# Nanobody replacements against a zinc-ribbon domain-containing protein

The starting nanobody covered a helical face of this zinc-ribbon domain-containing protein, where lysines and polar residues surround exposed hydrophobic side chains. It also reached the adjoining loop and the cysteine-rich C-terminal region. All structures and binding outcomes here came from computation, and none was measured.

Target sequence: MNEIKDKILKALYLLENEKEKFSDEKFLKYCETVKTNIIKAFKERNLTKDEAKPLLNRVNKLLDLSEKKTITYEEDTKICPNCSTKNRANANFCRKCGHSLK

Starting nanobody: QVQLQESGGGLVQAGGSLRLSCAASGSDYYIYRMGWYRQAPGKQRELVAHSRSSGRTNYADSVKGRFTISRDNAKNTVYLQMNSLKPEDTAVYYCNALEQTLEEGYEDYWGQGTQVTVSS

Predicted starting complex, target first:
């Protein structure tokens, strides 16, 4: 059994089922840590893509439900001239306001 | 790779209603947000409404109270109920989906658009 996968599964179970053991700030921080660990494990080949995808989906759901989560680009390359939202380099339209970025 | 299939556009008289649908297929990742943008001739594309998978919605001021976005997460499908339509709602309506991925952080996907024409 993959020991890294098992640690991630245990962390996700705790976050999903025992949220009351965390302050709101600690809950968010641990979710972000778990997300980082999933992505790192995938990039280091400790998880396959098929193993990492469902784990990523679980932690992203937890982050979305927090209502405080903001999607952060790791590679910000294009700023919308209309609303100043950061977009991907190859985006044709702003993800927030729809303004053309061509 | 996510594909978006729009339906429900057409010609309607002012004061009428239309319901747009957009189904996402080919996604293995969490689709954080789905929504609708529109582009009228000679204008910039603009947000109409979007819905997060968690249920939070956002509307452009020009459509508040007239349009309702809803989402079926099990089907990865978003709907736009458009009531009290006005000629200024005439535009191509584009579906958009925001997918959170391993490789890029997230990806935006766009449909090909569906024409909505509101006559006087």
């Amino acid at each position: 059994m993959n020991e890294i996968k098992d640690k991630i599964l245990k962390a996700l179970y705790l976050l999903e089922n025992e949220k009351e053991k965390f302050s709101d700030e600690k809950f968010l921080k641990y979710c972000e840590t778990v997300k980082t660990n999933i992505i790192k494990a995938f990039k280091e080949r400790n998880l396959t893509k098929d193993e990492a995808k469902p784990l990523l989906n679980r932690v992203n759901k937890l982050l979305d439900l927090s209502e405080k989560k903001t999607i952060t680009y790791e590679e910000d390359t294009k700023i919308c001239p209309n609303c100043s939202t950061k977009n991907r380099a190859n985006a044709n339209f702003c993800r927030k306001c729809g303004h053309s970025l061509k | 790779q996510v594909q978006l299939q729009e339906s429900g556009g057409g010609l309607v008289q002012a004061g009428g209603s239309l319901r747009l649908s957009c189904a996402a297929s080919g996604s293995d990742y969490y689709i954080y947000r789905m929504g609708w943008y529109r582009q009228a001739p000679g204008k910039q594309r603009e947000l109409v409404a979007h819905s997060r998978s968690s249920g939070r919605t956002n509307y452009a001021d020009s459509v508040k109270g007239r349009f309702t976005i809803s989402r079926d997460n099990a089907k990865n499908t978003v709907y736009l109920q458009m009531n009290s339509l006005k000629p200024e709602d005439t535009a191509v309506y584009y579906c958009n989906a925001l997918e959170q991925t391993l490789e890029e952080g997230y990806e935006d996907y766009w449909g090909q658009g569906t024409q909505v024409t509101v006559s006087s």

Residues are numbered sequentially along each chain, not by an antibody scheme. Each mutant was made from and compared with the best design so far, called the reference.

## 1. E104T

The binder's Glu104, in CDR3, lay against the target's Arg88 and formed a salt bridge with it. With threonine here, the mutant was expected to be a stronger binder and became the reference.

Thr104 only grazed the target's Asn90. The pose shifted, and framework contacts with the target's Arg95, Cys97 and Gly98 were lost. These losses did not explain the gain, though the salt bridge was evidently dispensable.

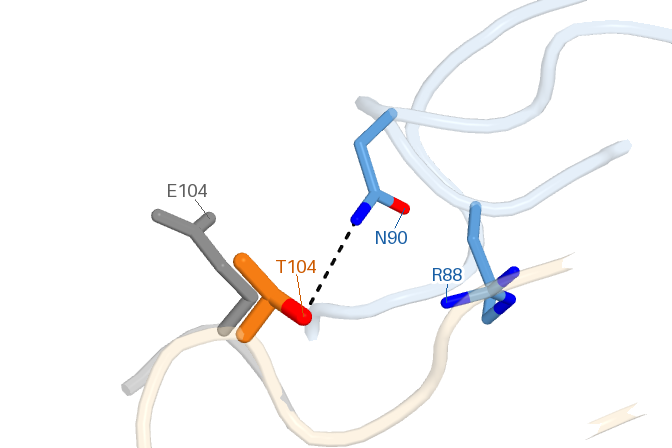
E104T near the target's Arg88 and Asn90, with the old side chain gray, the new one orange and target residues blue. The close-ups each come from a single predicted structure, whose polar contacts are dashed; some don't hold up in repeat predictions, and the text doesn't count them.

## 2. Y30W

In CDR1, Tyr30 rested on the target's Asn57, Asn60, Lys61 and Asp64, hydrogen bonding to Asp64 and, through its backbone, to Asn57. Tryptophan was expected to reduce affinity sharply.

Trp30 lost the Asp64 bond and the packing on Asn57. The pose moved, and the binder's Arg52 lost its bonds to Asp64 too. The bulkier ring probably could not reproduce tyrosine's fit or hydroxyl placement.

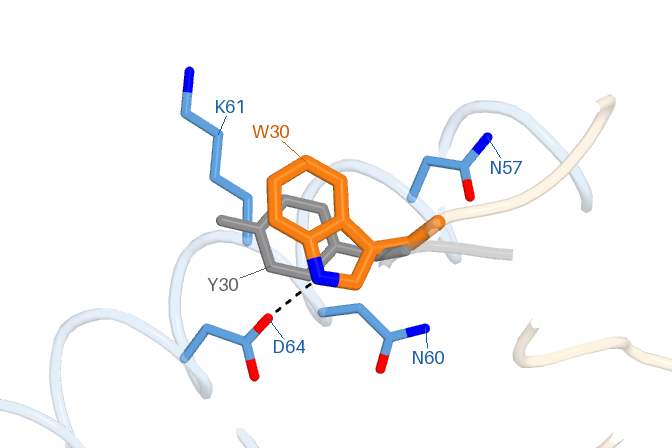
Y30W beside the target's Asn57, Asn60, Lys61 and Asp64.

## 3. E103K

The binder's Glu103, in CDR3, formed a salt bridge with the target's Lys49. The lysine mutant underperformed in silico.

Lys103 found no lasting contact, and in the shifted pose the binder's Leu102 left the target's Lys53. Losing the charge pair was the likely cost, perhaps compounded by repulsion between lysines.

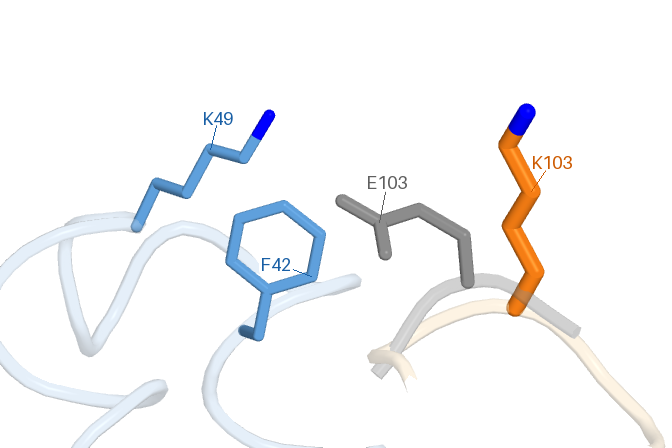
E103K near the target's Phe42 and Lys49.

## 4. E103Y

Tyrosine was then tried in place of the same glutamate, the partner of the target's Lys49. This mutant was expected to be a weaker binder.

Tyr103 settled against the target's Phe42 and Lys49, but a neutral ring cannot form a salt bridge. Both replacements therefore suggested a preference for negative charge here.

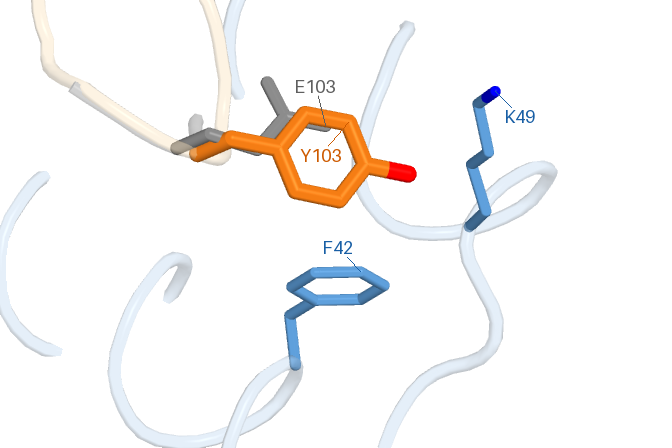
E103Y with the target's Phe42 and Lys49.

## 5. Y106P

In the reference, CDR3's Tyr106 leaned on the target's Arg88 and made a backbone hydrogen bond to its Asn90. Proline was expected to reduce affinity.

Pro106 had no persistent contact with the target. Proline lacks both a broad aromatic face and a backbone NH, and it restricts loop shape, any of which may have contributed.

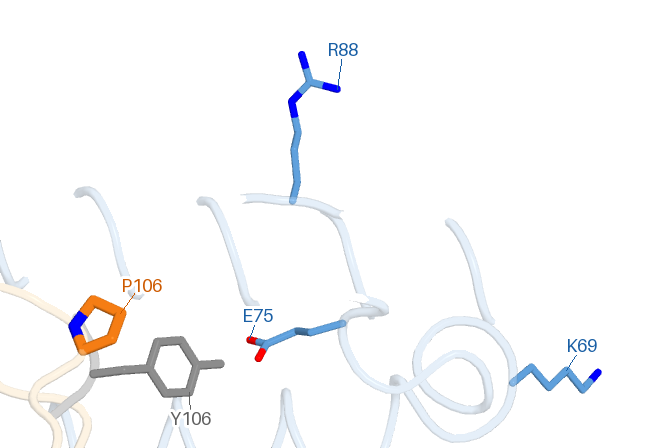
Y106P with the target's Lys69, Glu75 and Arg88.

## 6. Y32F

The binder's Tyr32, in CDR1, packed against the target's Asp64. The phenylalanine mutant outperformed the reference in silico and took its place, carrying E104T/Y32F.

Phe32 touched the target's Lys69 and Ile71 as well as Asp64. The pose shifted, and CDR2 gained packing on Asp64 through Arg52 and hydrogen bonds to it through Ser53 and Ser54. Removing the hydroxyl may have let CDR2 seat more closely.

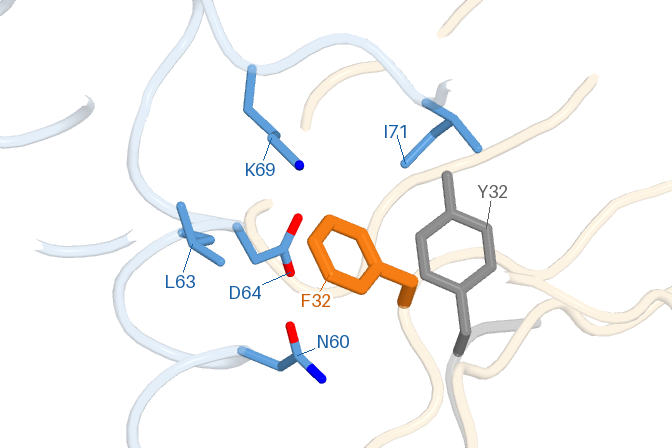
Y32F among the target's Asn60, Leu63, Asp64, Lys69 and Ile71.

## 7. L102W

Leu102 of CDR3 sat in a patch formed by the target's Phe42, Lys49, Ala52, Lys53 and Leu56. With tryptophan, the mutant was expected to be a much weaker binder.

Trp102 kept most of these neighbors but lost Lys53. Farther away, the binder's Tyr30 stopped packing on the target's Asn57, and its Gln100 lost a hydrogen bond to the target's Lys35. The patch probably could not take so large a ring without disturbing the surrounding interface.

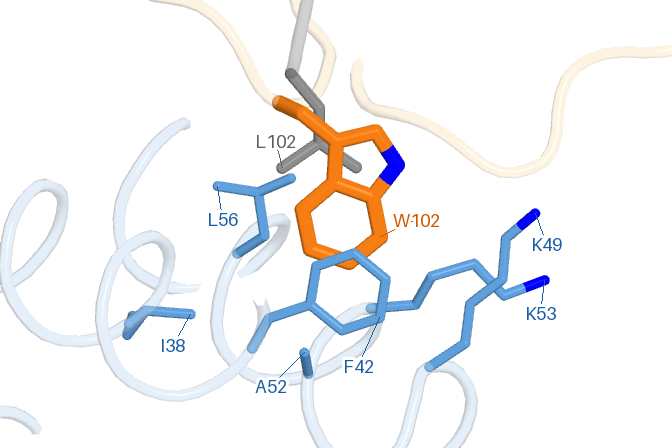
L102W with the target's Ile38, Phe42, Lys49, Ala52, Lys53 and Leu56.

## 8. S54N

In CDR2, Ser54 hydrogen bonded to the target's Asp64 through both backbone and side chain, and packed against Asp64 and Leu65. Asparagine here underperformed in silico.

Asn54 kept the bonds involving backbone atoms but lost the one between side chains, along with the Leu65 contact. The binder's Arg52 also loosened its hold on Asp64. Serine's short hydroxyl seemed better placed for the carboxylate than a longer amide.

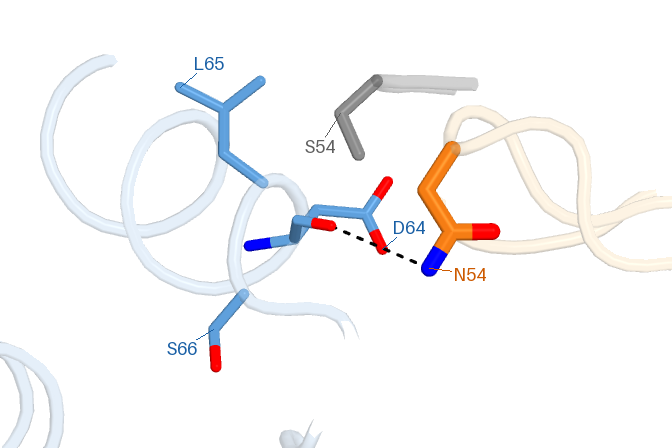
S54N beside the target's Asp64, Leu65 and Ser66.

## 9. R52D

The binder's Arg52 formed a salt bridge with the target's Asp64 and hydrogen bonded to the backbone of Asp64, Ser66 and Lys69. A large reduction in affinity was expected with aspartate.

Asp52 scarcely reached Asp64, and the binder's Phe32 lost the target's Lys69 and Ile71. A short, acidic side chain cannot donate hydrogen bonds to backbone carbonyls as arginine does, and it probably repelled Asp64.

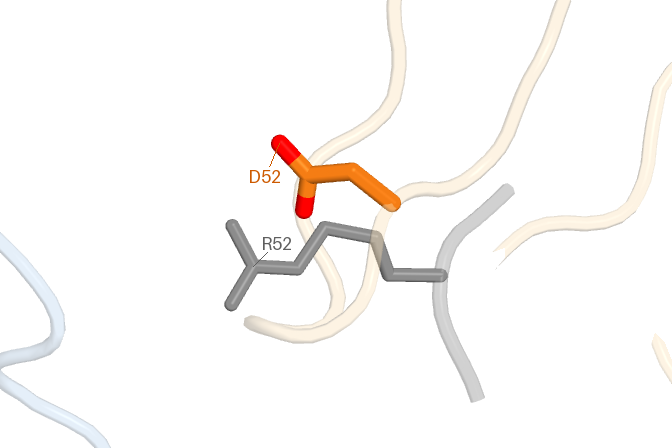
R52D, with the old binder laid onto the new pose and no target residue close enough to be drawn.

## 10. S54Y

Ser54, bonded to the target's Asp64 and touching its Leu65, was next replaced with tyrosine. The result was expected to be a weaker binder.

Tyr54 spread across the target's Lys61, Asp64 and Leu65 but made none of serine's hydrogen bonds. The broader packing apparently did not compensate for them.

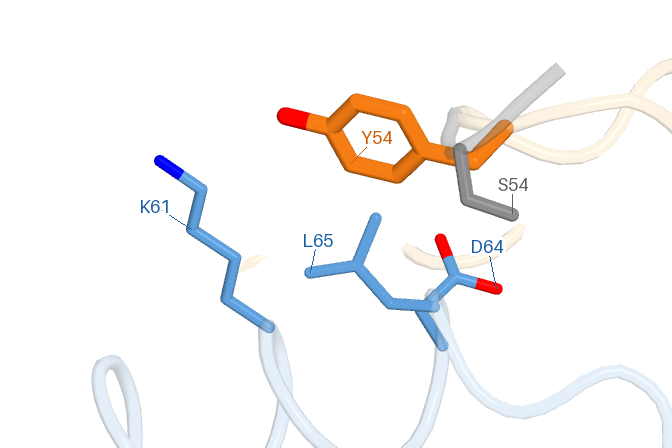
S54Y with the target's Lys61, Asp64 and Leu65.

## 11. F32R

The binder's Phe32 lay against the target's Asp64, Lys69 and Ile71. Arginine was expected to leave affinity about the same, so the reference kept phenylalanine.

In a shifted pose, Arg32 packed on the target's Asp64 and Glu74 and formed salt bridges with its Glu67 and Glu74. The binder's Gln100 meanwhile left the target's Lys35. The new charge pairs may simply have balanced the contacts given up.

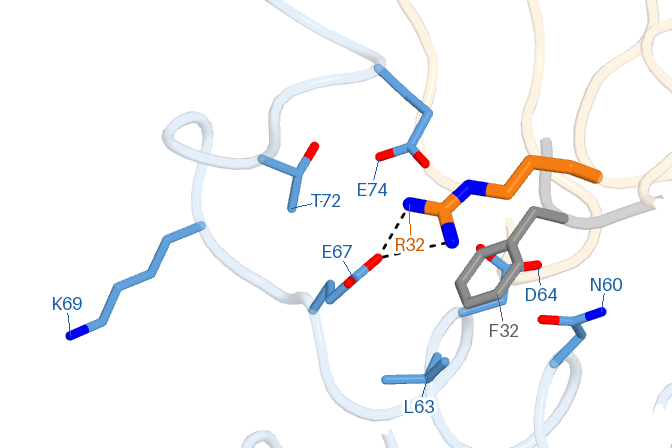
F32R with nearby target residues, including Asp64, Glu67, Lys69 and Glu74.

## 12. Y30T

Threonine replaced the binder's Tyr30, which spanned the target's helix from Asn57 to Asp64 and hydrogen bonded at both ends. The mutant underperformed by a wide margin in silico.

Thr30 retained only the backbone bond to Asn57. Although threonine has a hydroxyl, it was probably too short to reach Asp64 or cover the helix.

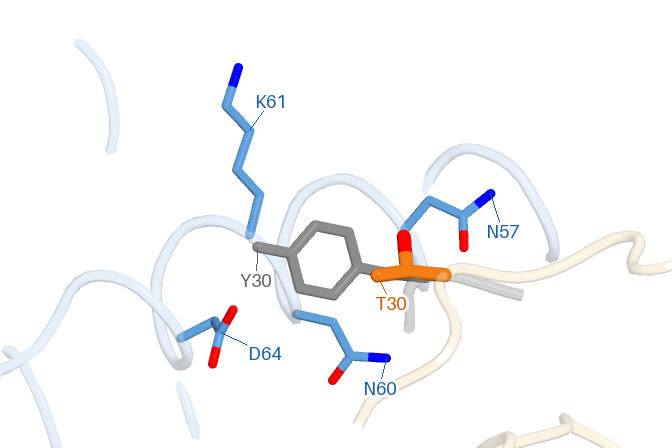
Y30T with the target's Asn57, Asn60, Lys61 and Asp64.

## 13. Y30M

The same tyrosine, lying along the target's Asn57, Asn60, Lys61 and Asp64, was changed to methionine. This replacement was expected to reduce affinity.

Met30 kept the backbone bond to Asn57 and packed on Asn60 and Lys61, but missed Asp64. That partial coverage may explain why it cost less than threonine. Every replacement here lost the Asp64 hydrogen bond and the Asn57 packing, suggesting that tyrosine's shape and hydroxyl both mattered.

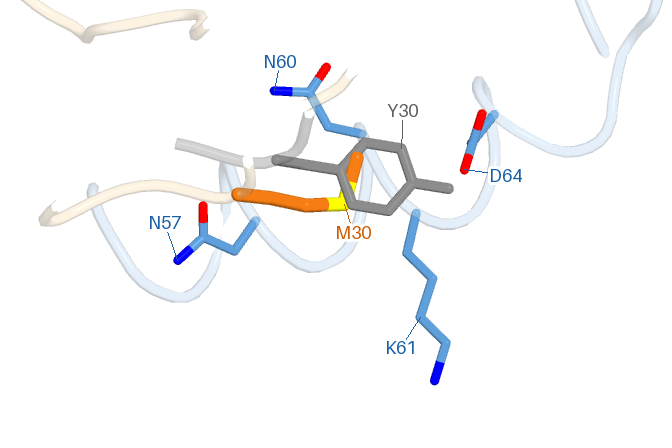
Y30M beside the target's Asn57, Asn60, Lys61 and Asp64.

## 14. L102I

The binder's Leu102, nestled among the target's Phe42, Lys49, Ala52, Lys53 and Leu56, was exchanged for its isomer isoleucine. A weaker binder was expected.

Ile102 reached the target's Ile39 but gave up Lys49 and Lys53. Since tryptophan had also lost Lys53, the patch seemed to select for leucine's shape as well as its hydrophobicity.

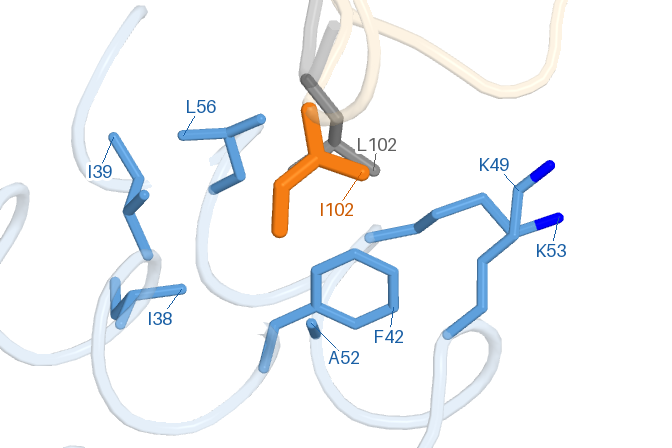
L102I with nearby target residues, including Ile39, Phe42, Lys49, Ala52, Lys53 and Leu56.

## 15. S54G

Glycine removed the side chain with which the binder's Ser54 engaged the target's Asp64 and Leu65. In silico, the mutant underperformed the reference.

Gly54 kept only its backbone bond to Asp64, and the binder's Arg52 lost some contact with that residue. Asparagine, tyrosine and glycine all lacked serine's bond to the Asp64 side chain, making that loss the likely common cause.

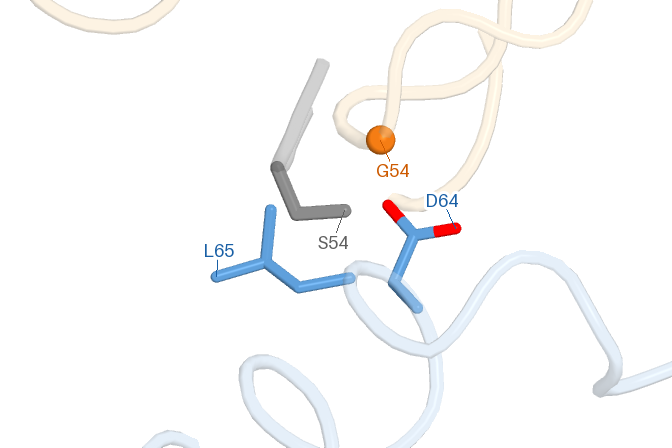
S54G next to the target's Asp64 and Leu65.

## 16. F32L

Leucine was tried in place of the binder's Phe32, which touched the target's Asp64, Lys69 and Ile71. The mutant performed about equally in silico and was not carried forward.

Leu32 packed on the target's Asn60 instead. As with arginine, phenylalanine's particular contacts appeared to be replaceable.

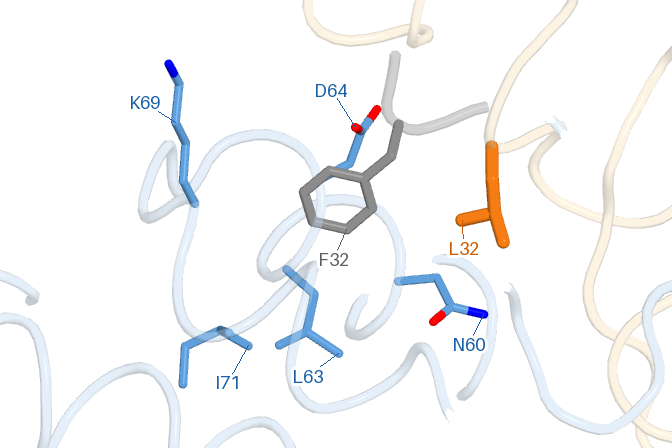
F32L among the target's Asn60, Leu63, Asp64, Lys69 and Ile71.

## 17. G105P

Gly105 in CDR3 only brushed the target's Glu74. Proline was expected to enhance affinity, and this mutant became the reference.

Pro105 made no stable contact itself. The neighboring Tyr106 gained a hydrogen bond to the target's Asn60 and stopped packing on its Tyr73. The benefit was probably indirect, with proline restricting a flexible loop to a useful shape.

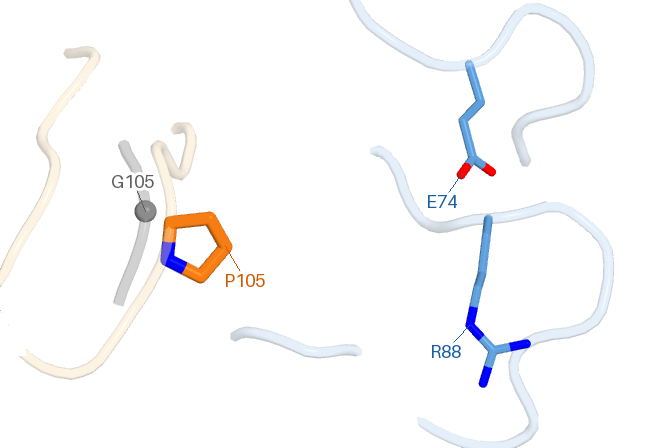
G105P near the target's Glu74 and Arg88.

## 18. F32Y

In the new reference, Phe32 still rested on the target's Asp64, Lys69 and Ile71. Restoring tyrosine was expected to reduce affinity.

Tyr32 touched only Asp64. In CDR2, Arg52 lost its bond to the backbone of the target's Lys69, while Ser53 and Ser54 lost the Asp64 bonds gained with Y32F. Because leucine and arginine had been tolerated, tyrosine's hydroxyl-bearing ring seemed to be a specific obstacle to seating CDR2.

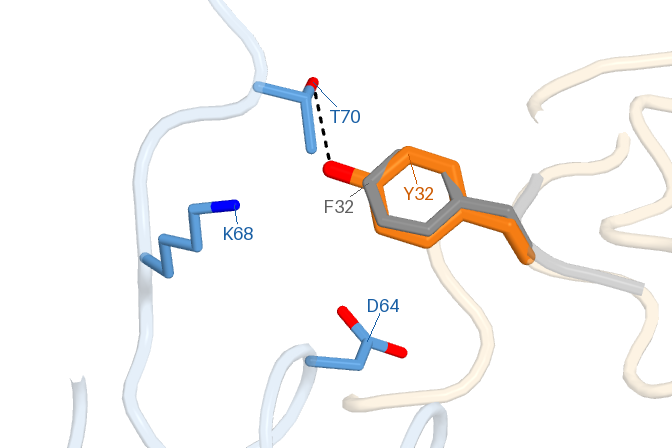
F32Y with the target's Asp64, Lys68 and Thr70, the old binder laid onto the new pose.

## The final design and what the target wants

The best design carried Y32F/E104T/G105P. It had a confidently predicted interface and was expected to be a much stronger binder than the starting nanobody.

Final nanobody: QVQLQESGGGLVQAGGSLRLSCAASGSDYYIFRMGWYRQAPGKQRELVAHSRSSGRTNYADSVKGRFTISRDNAKNTVYLQMNSLKPEDTAVYYCNALEQTLETPYEDYWGQGTQVTVSS

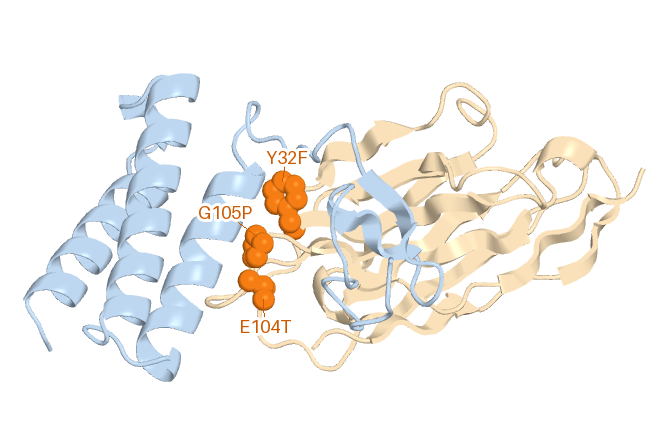
The final complex, with the target pale blue, the binder pale orange and the side chains that differ from the start as orange spheres.

The predictions favored a binder that surrounded the target's Asp64 with well-placed hydrogen-bond donors. These were tyrosine at binder position 30 to span the helix, arginine at 52 to pair with the carboxylate and reach the following backbone, and serine at 54 for a short-range bond. At the other end of the site, they favored leucine at 102 for the patch around the target's Phe42 and Leu56, and glutamate at 103 for its Lys49.

Binder position 32 accepted phenylalanine, leucine or arginine, whereas tyrosine was disfavored. In CDR3, threonine at 104 and proline at 105 were preferred despite little direct contact, and tyrosine was preferred to proline at 106. The predictions argued most strongly against tryptophan at 30 or 102, threonine at 30 and aspartate at 52, and also against trading the polar bonds at 54 and 103 for aromatic packing.